# Reading a minibinder's interface with a zinc ribbon protein

An arginine projects from one of the target's helices, placing a positive charge beside a patch of methionines and isoleucines. The target is a putative zinc ribbon domain-containing protein from Bacteroidota, and its partner here is an 87-residue minibinder.

Target sequence: MEKFCQSCSMPLDSNEIRGTEKDGSKSNEYCIYCYKDGAFTSPNMSMKQMETIVKMQMEKRHIPANIITMAVEALPNLKRWKKNAL

Starting binder sequence: SKKEKRELLEVLPFFDPDLARAARRAMAKREALGMTGYTKKELRKFIKLFLEEFLELIKKVKDPKKKEKIKMDYMIYNLLARLYELQ

A model of the two together, with the target as the first chain:
């Protein structure tokens, strides 16, 4: 099974990109930009805030609106956002 | 599909020029392996190669503001490719 960051969908194919737990071990679920020392780097970010950021950043790069909708709708499939949606 | 290829290429001018070059290098490396389509497997190969190009690029970037821009640009372009792969 291929591993992708469960916060931002980044591929985890390199140890360099993997996040870290509090004991320094590498995460199998999150990348270094989302998760360090056993905590999310943006711990208070809601799924709605993440959706807003993704939409804004994609609009800025002229990505078509239907693709932006697909991106926003895919976020709840990631482990970080699935639990927080309740 | 050819539509997905065109969409991936057409948005690159709105990304940092160094990141756009990294994406084009990953595309070229994939094509040199005979993978010229946009099937799930072929997009997955692009994603792996693009990670490698990104990691090499970010090590060379010294300006903190450009580094943060390239990280965001990578995350957005990778997400775009992931969306096509998951379709």
């Amino acid at each position: 099974m291929e591993k992708f960051c469960q916060s931002c969908s980044m591929p985890l194919d390199s140890n360099e990109i993997r996040g870290t737990e509090k004991d320094g071990s590498k995460s199998n679920e999150y990348c270094i930009y989302c998760y360090k020392d056993g905590a999310f780097t943006s711990p208070n970010m809601s799924m709605k805030q993440m959706e807003t950021i993704v939409k804004m950043q994609m609009e800025k790069r002229h990505i078509p609106a239907n693709i932006i909708t697909m991106a926003v709708e895919a976020l709840p499939n990631l482990k970080r956002w699935k639990k927080n949606a309740l | 599909s050819k539509k997905e290829k065109r969409e991936l290429l057409e948005v690159l001018p709105f990304f940092d020029p160094d990141l756009a070059r990294a994406a084009r290098r990953a595309m070229a490396k994939r094509e040199a392996l005979g993978m010229t389509g946009y099937t799930k497997k072929e997009l997955r190969k692009f994603i792996k190669l693009f990670l490698e190009e990104f990691l090499e690029l970010i090590k060379k970037v010294k300006d903190p503001k450009k580094k943060e821009k390239i990280k965001m640009d990578y995350m957005i372009y990778n997400l775009l490719a992931r969306l096509y792969e998951l379709q």

All structures and binding outcomes here are computed, not measured. Each design mutates the template, meaning the best binder so far.

## Helices 3 and 4 against the target's N-terminal loops

Is the design with leucine 51 to phenylalanine and arginine 82 to proline affinity-enhancing, affinity-reducing or neutral? Strongly affinity-reducing, by prediction. In the template, Leu51 rests on target Pro11, Asp13 and Ile17, while Arg82 lies against target Phe4 and hydrogen-bonds to Ser9. The mutant cannot be placed reliably on the target. Proline may disrupt helix 4, or phenylalanine may crowd the interface.

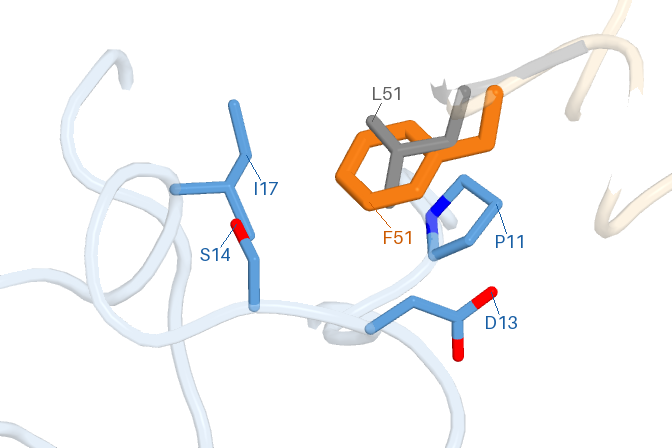
Leucine 51 to phenylalanine, with the old side chain gray, the new one orange, and target Pro11, Asp13, Ser14 and Ile17 blue. Dashes in these pictures mark polar contacts in a single prediction; the description keeps to bonds found in a majority of the models.

Would arginine 82 to asparagine alone mature affinity? No, it sharply erodes predicted affinity. Again no dependable binding arrangement emerges. Asparagine is short and uncharged, and probably cannot replace arginine against target Phe4 and Ser9.

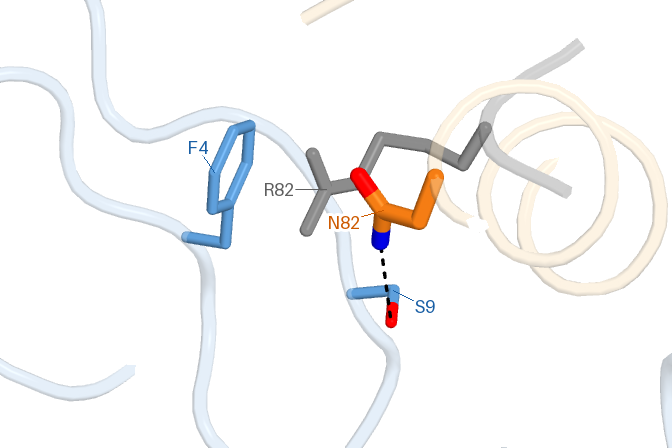
Arginine 82 to asparagine, beside target Phe4 and Ser9.

Do isoleucine 47 to arginine and leucine 51 to threonine make a better, worse or equivalent binder? A far better one in the prediction, and it becomes the template. Ile47 lies against target Pro11, whereas Arg47 forms salt bridges with target Glu2 and Asp13. Thr51 gives up leucine's packing and only grazes target Asp13 and Ser14, and the binder repositions. Pairing with the acidic residues plausibly drives the gain, though neither mutation is tested alone.

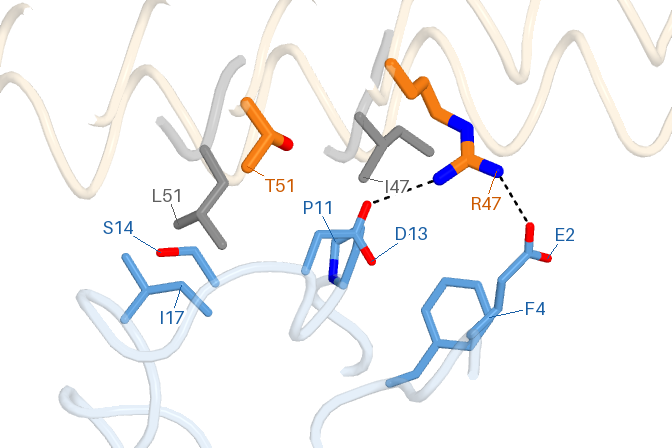
Isoleucine 47 to arginine and leucine 51 to threonine, near target Glu2, Pro11, Asp13 and Ser14.

## Helices 1 and 4 around the hydrophobic patch

What happens to binding with tyrosine 74 to lysine and isoleucine 76 to methionine? It is predicted to fall steeply. Lys74 trades tyrosine's packing on target Ser14 and Ile17 for a salt bridge with Asp13. Met76 keeps target Met10, Gln57 and Arg61 but exchanges Ile63 for Met58. Packing is also lost elsewhere along helix 4, and the new charge pair apparently cannot compensate.

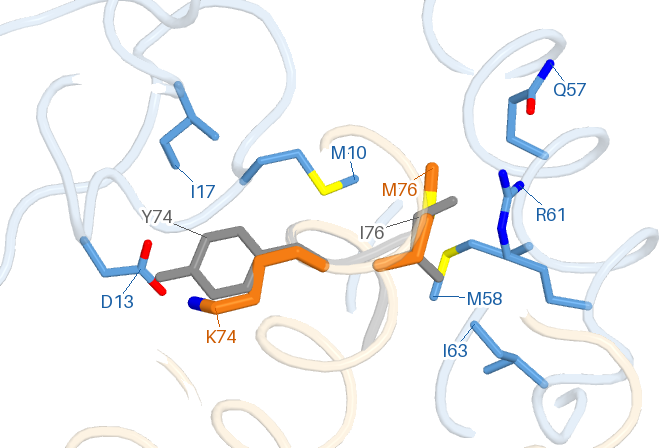
Tyrosine 74 to lysine and isoleucine 76 to methionine, near target Met10, Asp13, Ile17 and Arg61.

True or false: leucine 79 to isoleucine gives weaker binding than the template? True, the design is predicted to bind less tightly. Both side chains touch target Met10 and Met58, but isoleucine misses Pro11. Branching nearer the backbone may fit this spot less well, even at equal size.

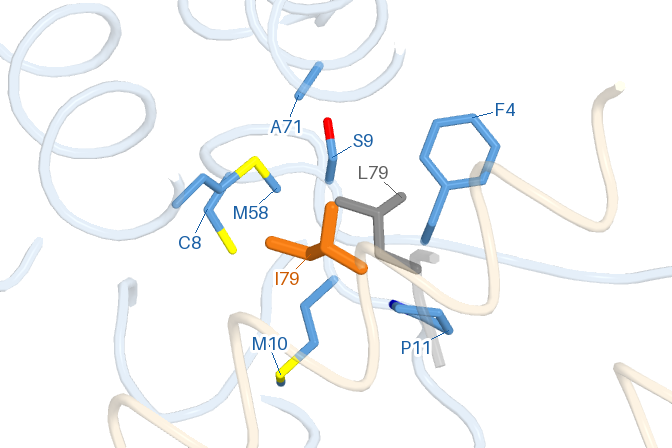
Leucine 79 to isoleucine, among target Met10, Pro11 and Met58.

Do leucine 80 to valine and leucine 83 to arginine enhance affinity, reduce it or leave it alone? They reduce computed affinity. The binder shifts, and position 80 moves from target Ile63 and Ile67 to Ile67 and Ala71. Arg83 retains target Met70 and gains a salt bridge with Glu73, but abandons leucine's contacts with Ile67 and Ala71. The lost packing may outweigh the bridge.

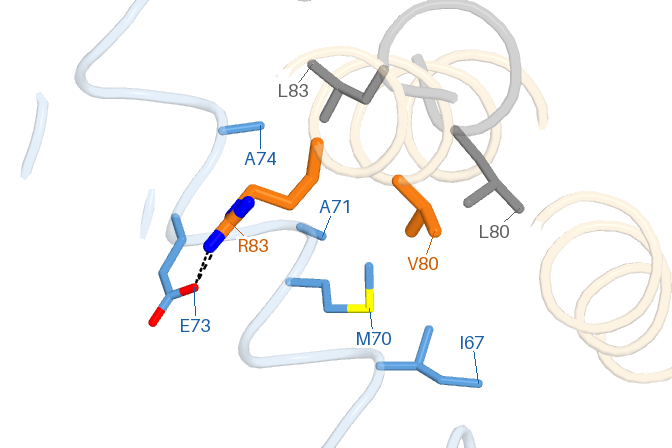
Leucine 80 to valine and leucine 83 to arginine, with the old binder overlaid on the new pose, near target Ile67, Met70, Ala71 and Glu73.

Would valine 11 to isoleucine with glutamate 85 to isoleucine count as affinity-maturing? No, modelled affinity drops greatly. Val11 touches target Ile63, and Glu85 sits near the like charge of target Glu2. Neither isoleucine keeps a stable contact, and the binder moves. Any relief from repulsion seems too small to offset this.

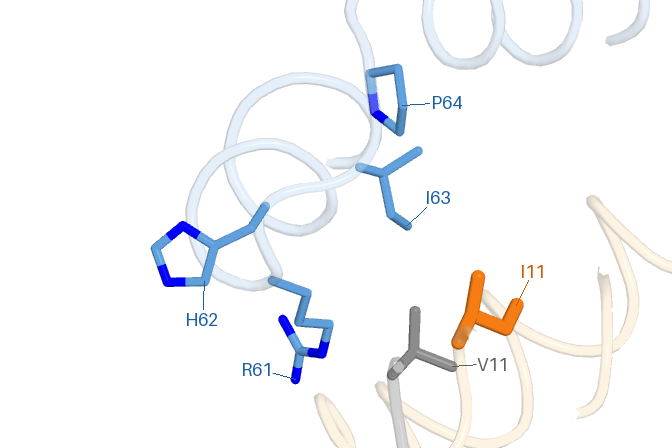
Valine 11 to isoleucine, near target Arg61, His62, Ile63 and Pro64.

Is the binder better, worse or equivalent with leucine 83 to valine? Far worse, as modelled. Valine still meets target Met70 and Ala71 but loses Ile67, and the binder settles differently. This suggests that position 83 needs a longer reach.

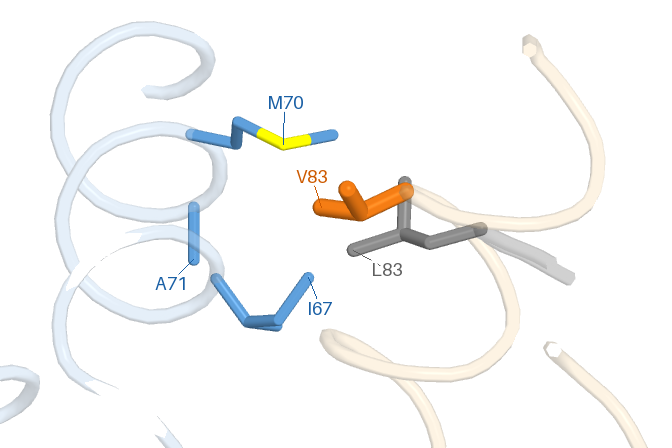
Leucine 83 to valine, against target Ile67, Met70 and Ala71.

What happens to binding with valine 11 to isoleucine by itself? It is expected to go down sharply. The contact with target Ile63 again disappears as the binder shifts, so this mutation is damaging even with Glu85 intact. There may be no room here in helix 1 for an extra carbon.

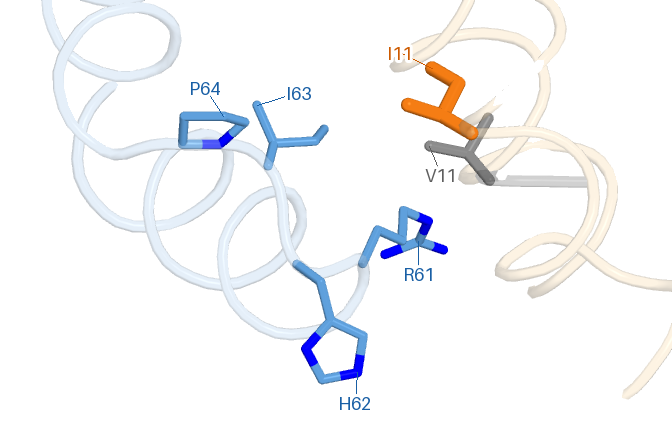
Valine 11 to isoleucine, beside the target stretch from Arg61 to Pro64.

## The polar rim and the central groove

True or false: leucine 55 to aspartate loosens binding? False; predicted binding is tighter, and this design becomes the template. Leu55 lies against the charged target Glu16, whereas Asp55 hydrogen-bonds to target Ser14. Binder Thr51 and Phe54 also settle against that serine. A polar side chain appears to suit this polar loop.

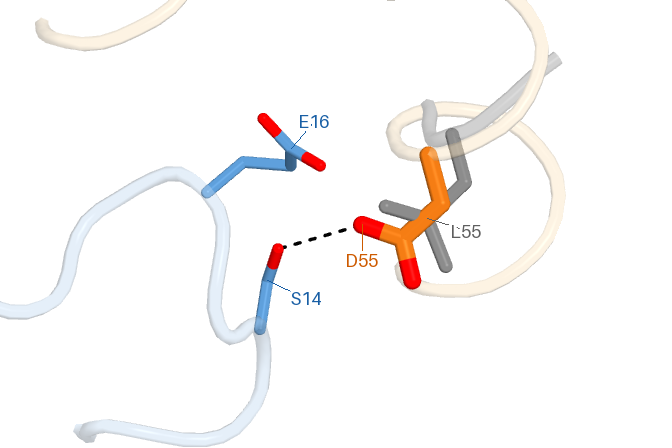
Leucine 55 to aspartate, near target Ser14 and Glu16.

How does methionine 75 to valine with isoleucine 76 to glutamate classify: enhancing, reducing or neutral? Strongly affinity-reducing, in the prediction. Val75 keeps target Met10, Ile17 and Tyr33 but loses Cys31. Glu76 forms a salt bridge with target Arg61, yet surrenders packing on Met10, Met58 and Ile63. A charge among these greasy side chains is probably costly, although valine may share the blame.

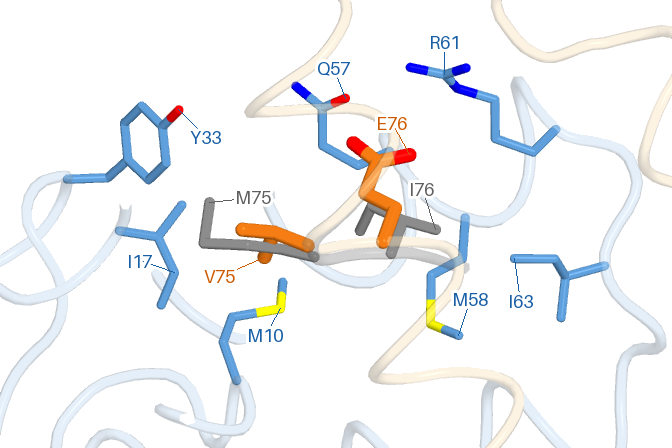
Methionine 75 to valine and isoleucine 76 to glutamate, near target Met10, Tyr33, Met58 and Arg61.

Would phenylalanine 15 to isoleucine mature affinity? No, predicted affinity stays about flat. Either side chain in this binder loop leans on target Arg61, so the aromatic ring seems dispensable.

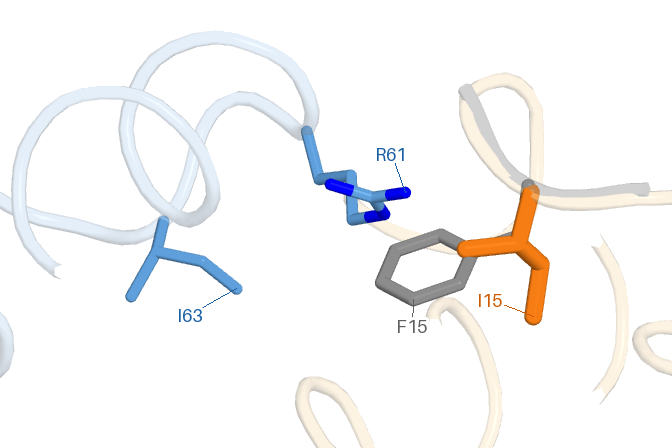
Phenylalanine 15 to isoleucine, beside target Arg61 and Ile63.

Do methionine 72 to tyrosine and glutamine 87 to tryptophan give a better, worse or equivalent binder? A worse one, by computation. Position 72 stays on target Tyr33, and Trp87 adds target Ile67 to glutamine's contact with Met70. Binder Ile76 loses target Ile63, but the contacts do not clearly explain the decline.

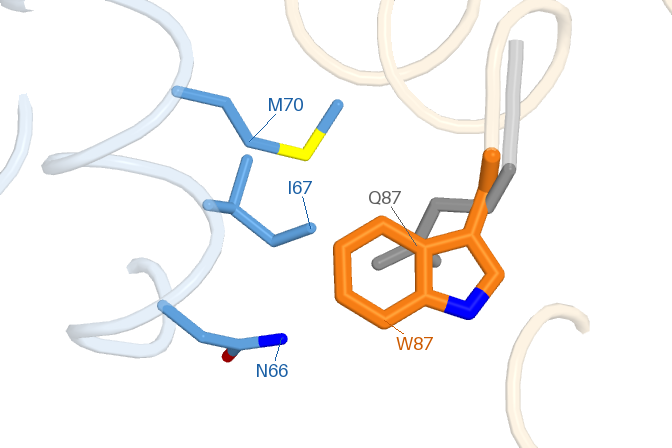
Glutamine 87 to tryptophan, near target Asn66, Ile67 and Met70.

What happens to binding with arginine 30 to leucine and leucine 80 to threonine? It is predicted to go up, and this design becomes the template. Position 30, in helix 2, has no lasting target contact before or after. Thr80 keeps target Ile63 and releases Ile67, while binder Phe15 gains target Ile63 and binder Asn78 gains target Pro11. Other contacts are lost, so the cause is unclear; subtle repacking or an effect within the binder could contribute.

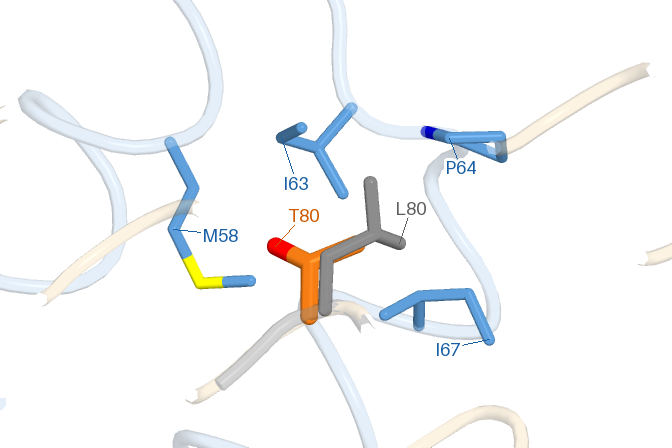
Leucine 80 to threonine, near target Met58, Ile63, Pro64 and Ile67.

True or false: phenylalanine 15 to tyrosine with isoleucine 76 to arginine weakens binding? True, modelled binding is much weaker. Tyr15 keeps target Arg61 but loses Ile63. Arg76 hydrogen-bonds to target Gln57, but leaves Met10 and Met58 and brings its positive charge near Arg61. Repulsion and lost packing are plausible causes, and the binder's salt bridges to target Glu2 also vanish.

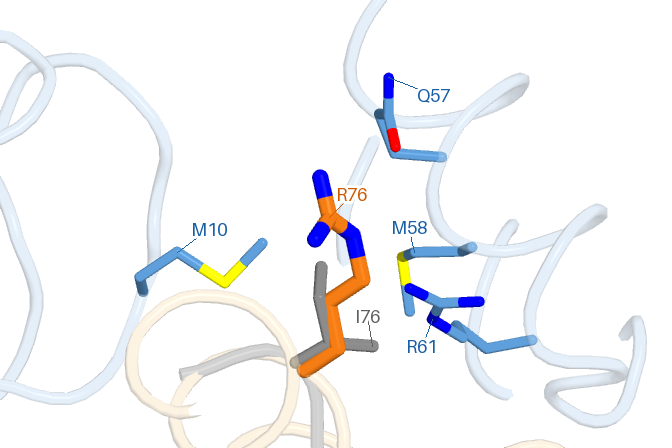
Isoleucine 76 to arginine, among target Met10, Gln57, Met58 and Arg61.

## Helix 3 and the binder's C-terminal region

Are phenylalanine 54 to histidine and glutamine 87 to histidine together affinity-enhancing, affinity-reducing or neutral? Neutral, as predicted. His54 only brushes target Ser14, Glu16 and Ile17, where phenylalanine sits snugly. His87 preserves the hydrogen bond to target Asn66 and the contact with Met70, and adds Ile67. The effects may be small or may cancel.

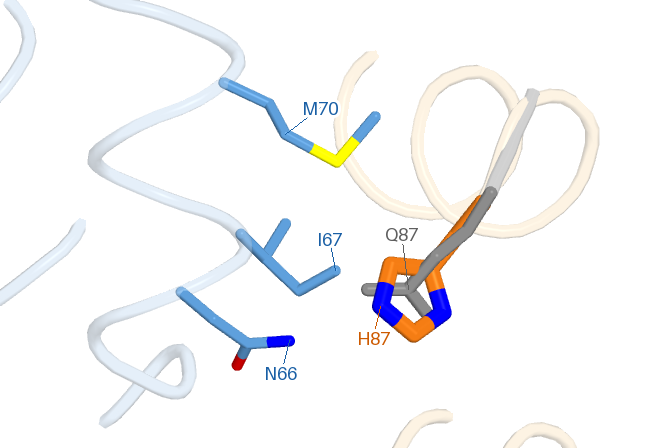
Glutamine 87 to histidine, beside target Asn66, Ile67 and Met70.

Would aspartate 55 to glutamate with leucine 83 to glutamine mature affinity? No, computed affinity holds roughly level. Glu55 keeps the hydrogen bond to target Ser14, and Gln83 spans target Ile67, Met70 and Ala71 as leucine does. Since valine and arginine both miss Ile67, fit may matter more here than hydrophobicity.

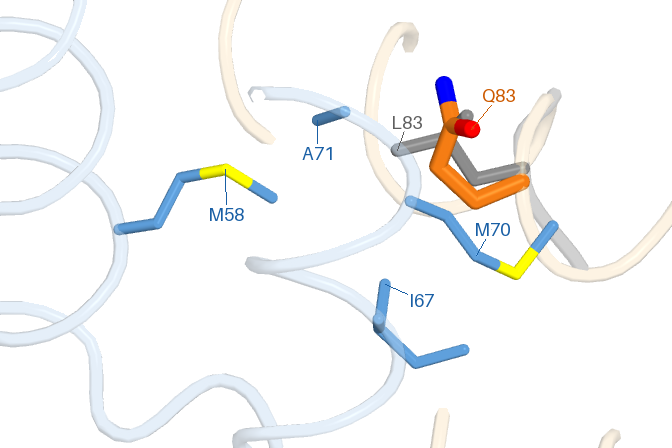
Leucine 83 to glutamine, near target Met58, Ile67, Met70 and Ala71.

Is the design with threonine 51 to asparagine and aspartate 55 to glutamate better, worse or equivalent? Equivalent, by prediction. Asn51 loses threonine's contact with target Ser14 but adds a hydrogen bond to the Asp13 backbone. Glu55 still bonds to target Ser14 while approaching the like charge of Glu16, so gains and losses may balance.

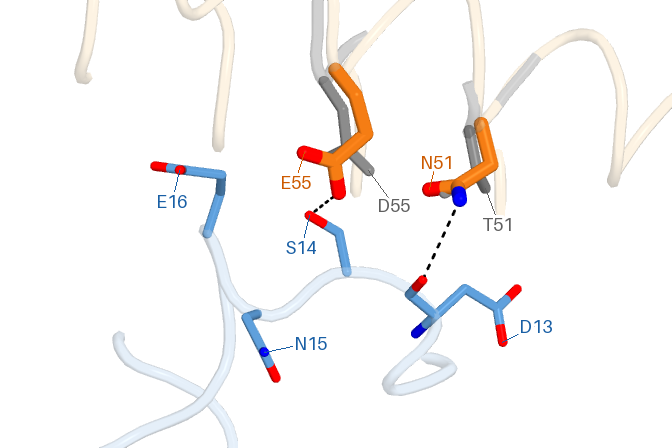
Threonine 51 to asparagine and aspartate 55 to glutamate, along target Asp13, Ser14, Asn15 and Glu16.

What happens to binding with arginine 82 to lysine? It is expected to stay put. Lysine gives up packing on target Glu2 and Phe4 but retains the Glu2 salt bridge and the Pro11 contact. Set beside asparagine, this suggests that a long, positive side chain is what counts.

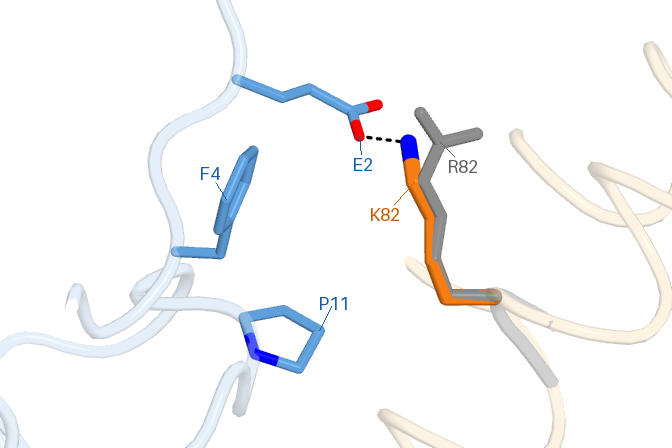
Arginine 82 to lysine, near target Glu2, Phe4 and Pro11.

## The whole interface

The best design overall carries arginine 30 to leucine, isoleucine 47 to arginine, leucine 51 to threonine, leucine 55 to aspartate and leucine 80 to threonine. It is predicted to bind far better than the start, with a confidently modelled interface.

Its sequence: SKKEKRELLEVLPFFDPDLARAARRAMAKLEALGMTGYTKKELRKFRKLFTEEFDELIKKVKDPKKKEKIKMDYMIYNLTARLYELQ

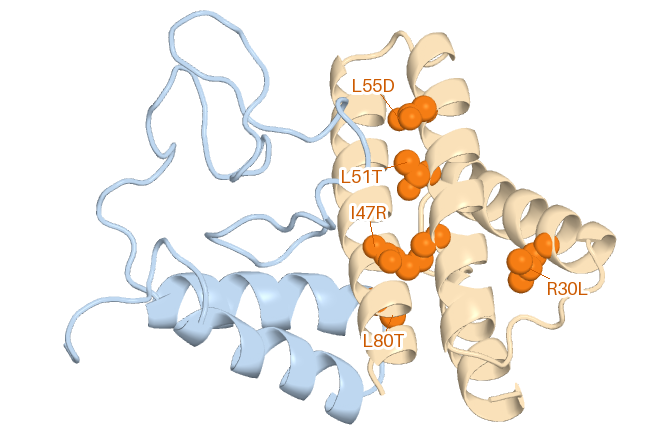
The final complex, with the target pale blue, the binder pale orange, and side chains that differ from the start as orange spheres.

The predictions favor a hydrophobic center on binder helix 4, with Met75, Ile76 and Leu79 gathered around target Met10. Every design that replaces Ile76 fares much worse, although each carries a second mutation. Nearby, they favor valine at binder position 11 against target Ile63, phenylalanine or isoleucine at 15 against target Arg61, and leucine or glutamine at 83 to span target Ile67, Met70 and Ala71.

At the rim, they favor long, positive side chains at binder positions 47 and 82, facing the target's acidic N-terminal region. A small polar residue fits at 51, and aspartate or glutamate at 55 can hydrogen-bond to target Ser14. They argue against charge at 76, isoleucine at 11 or 79, short side chains at 82 or 83, and salt bridges gained at the expense of helix 4's packing.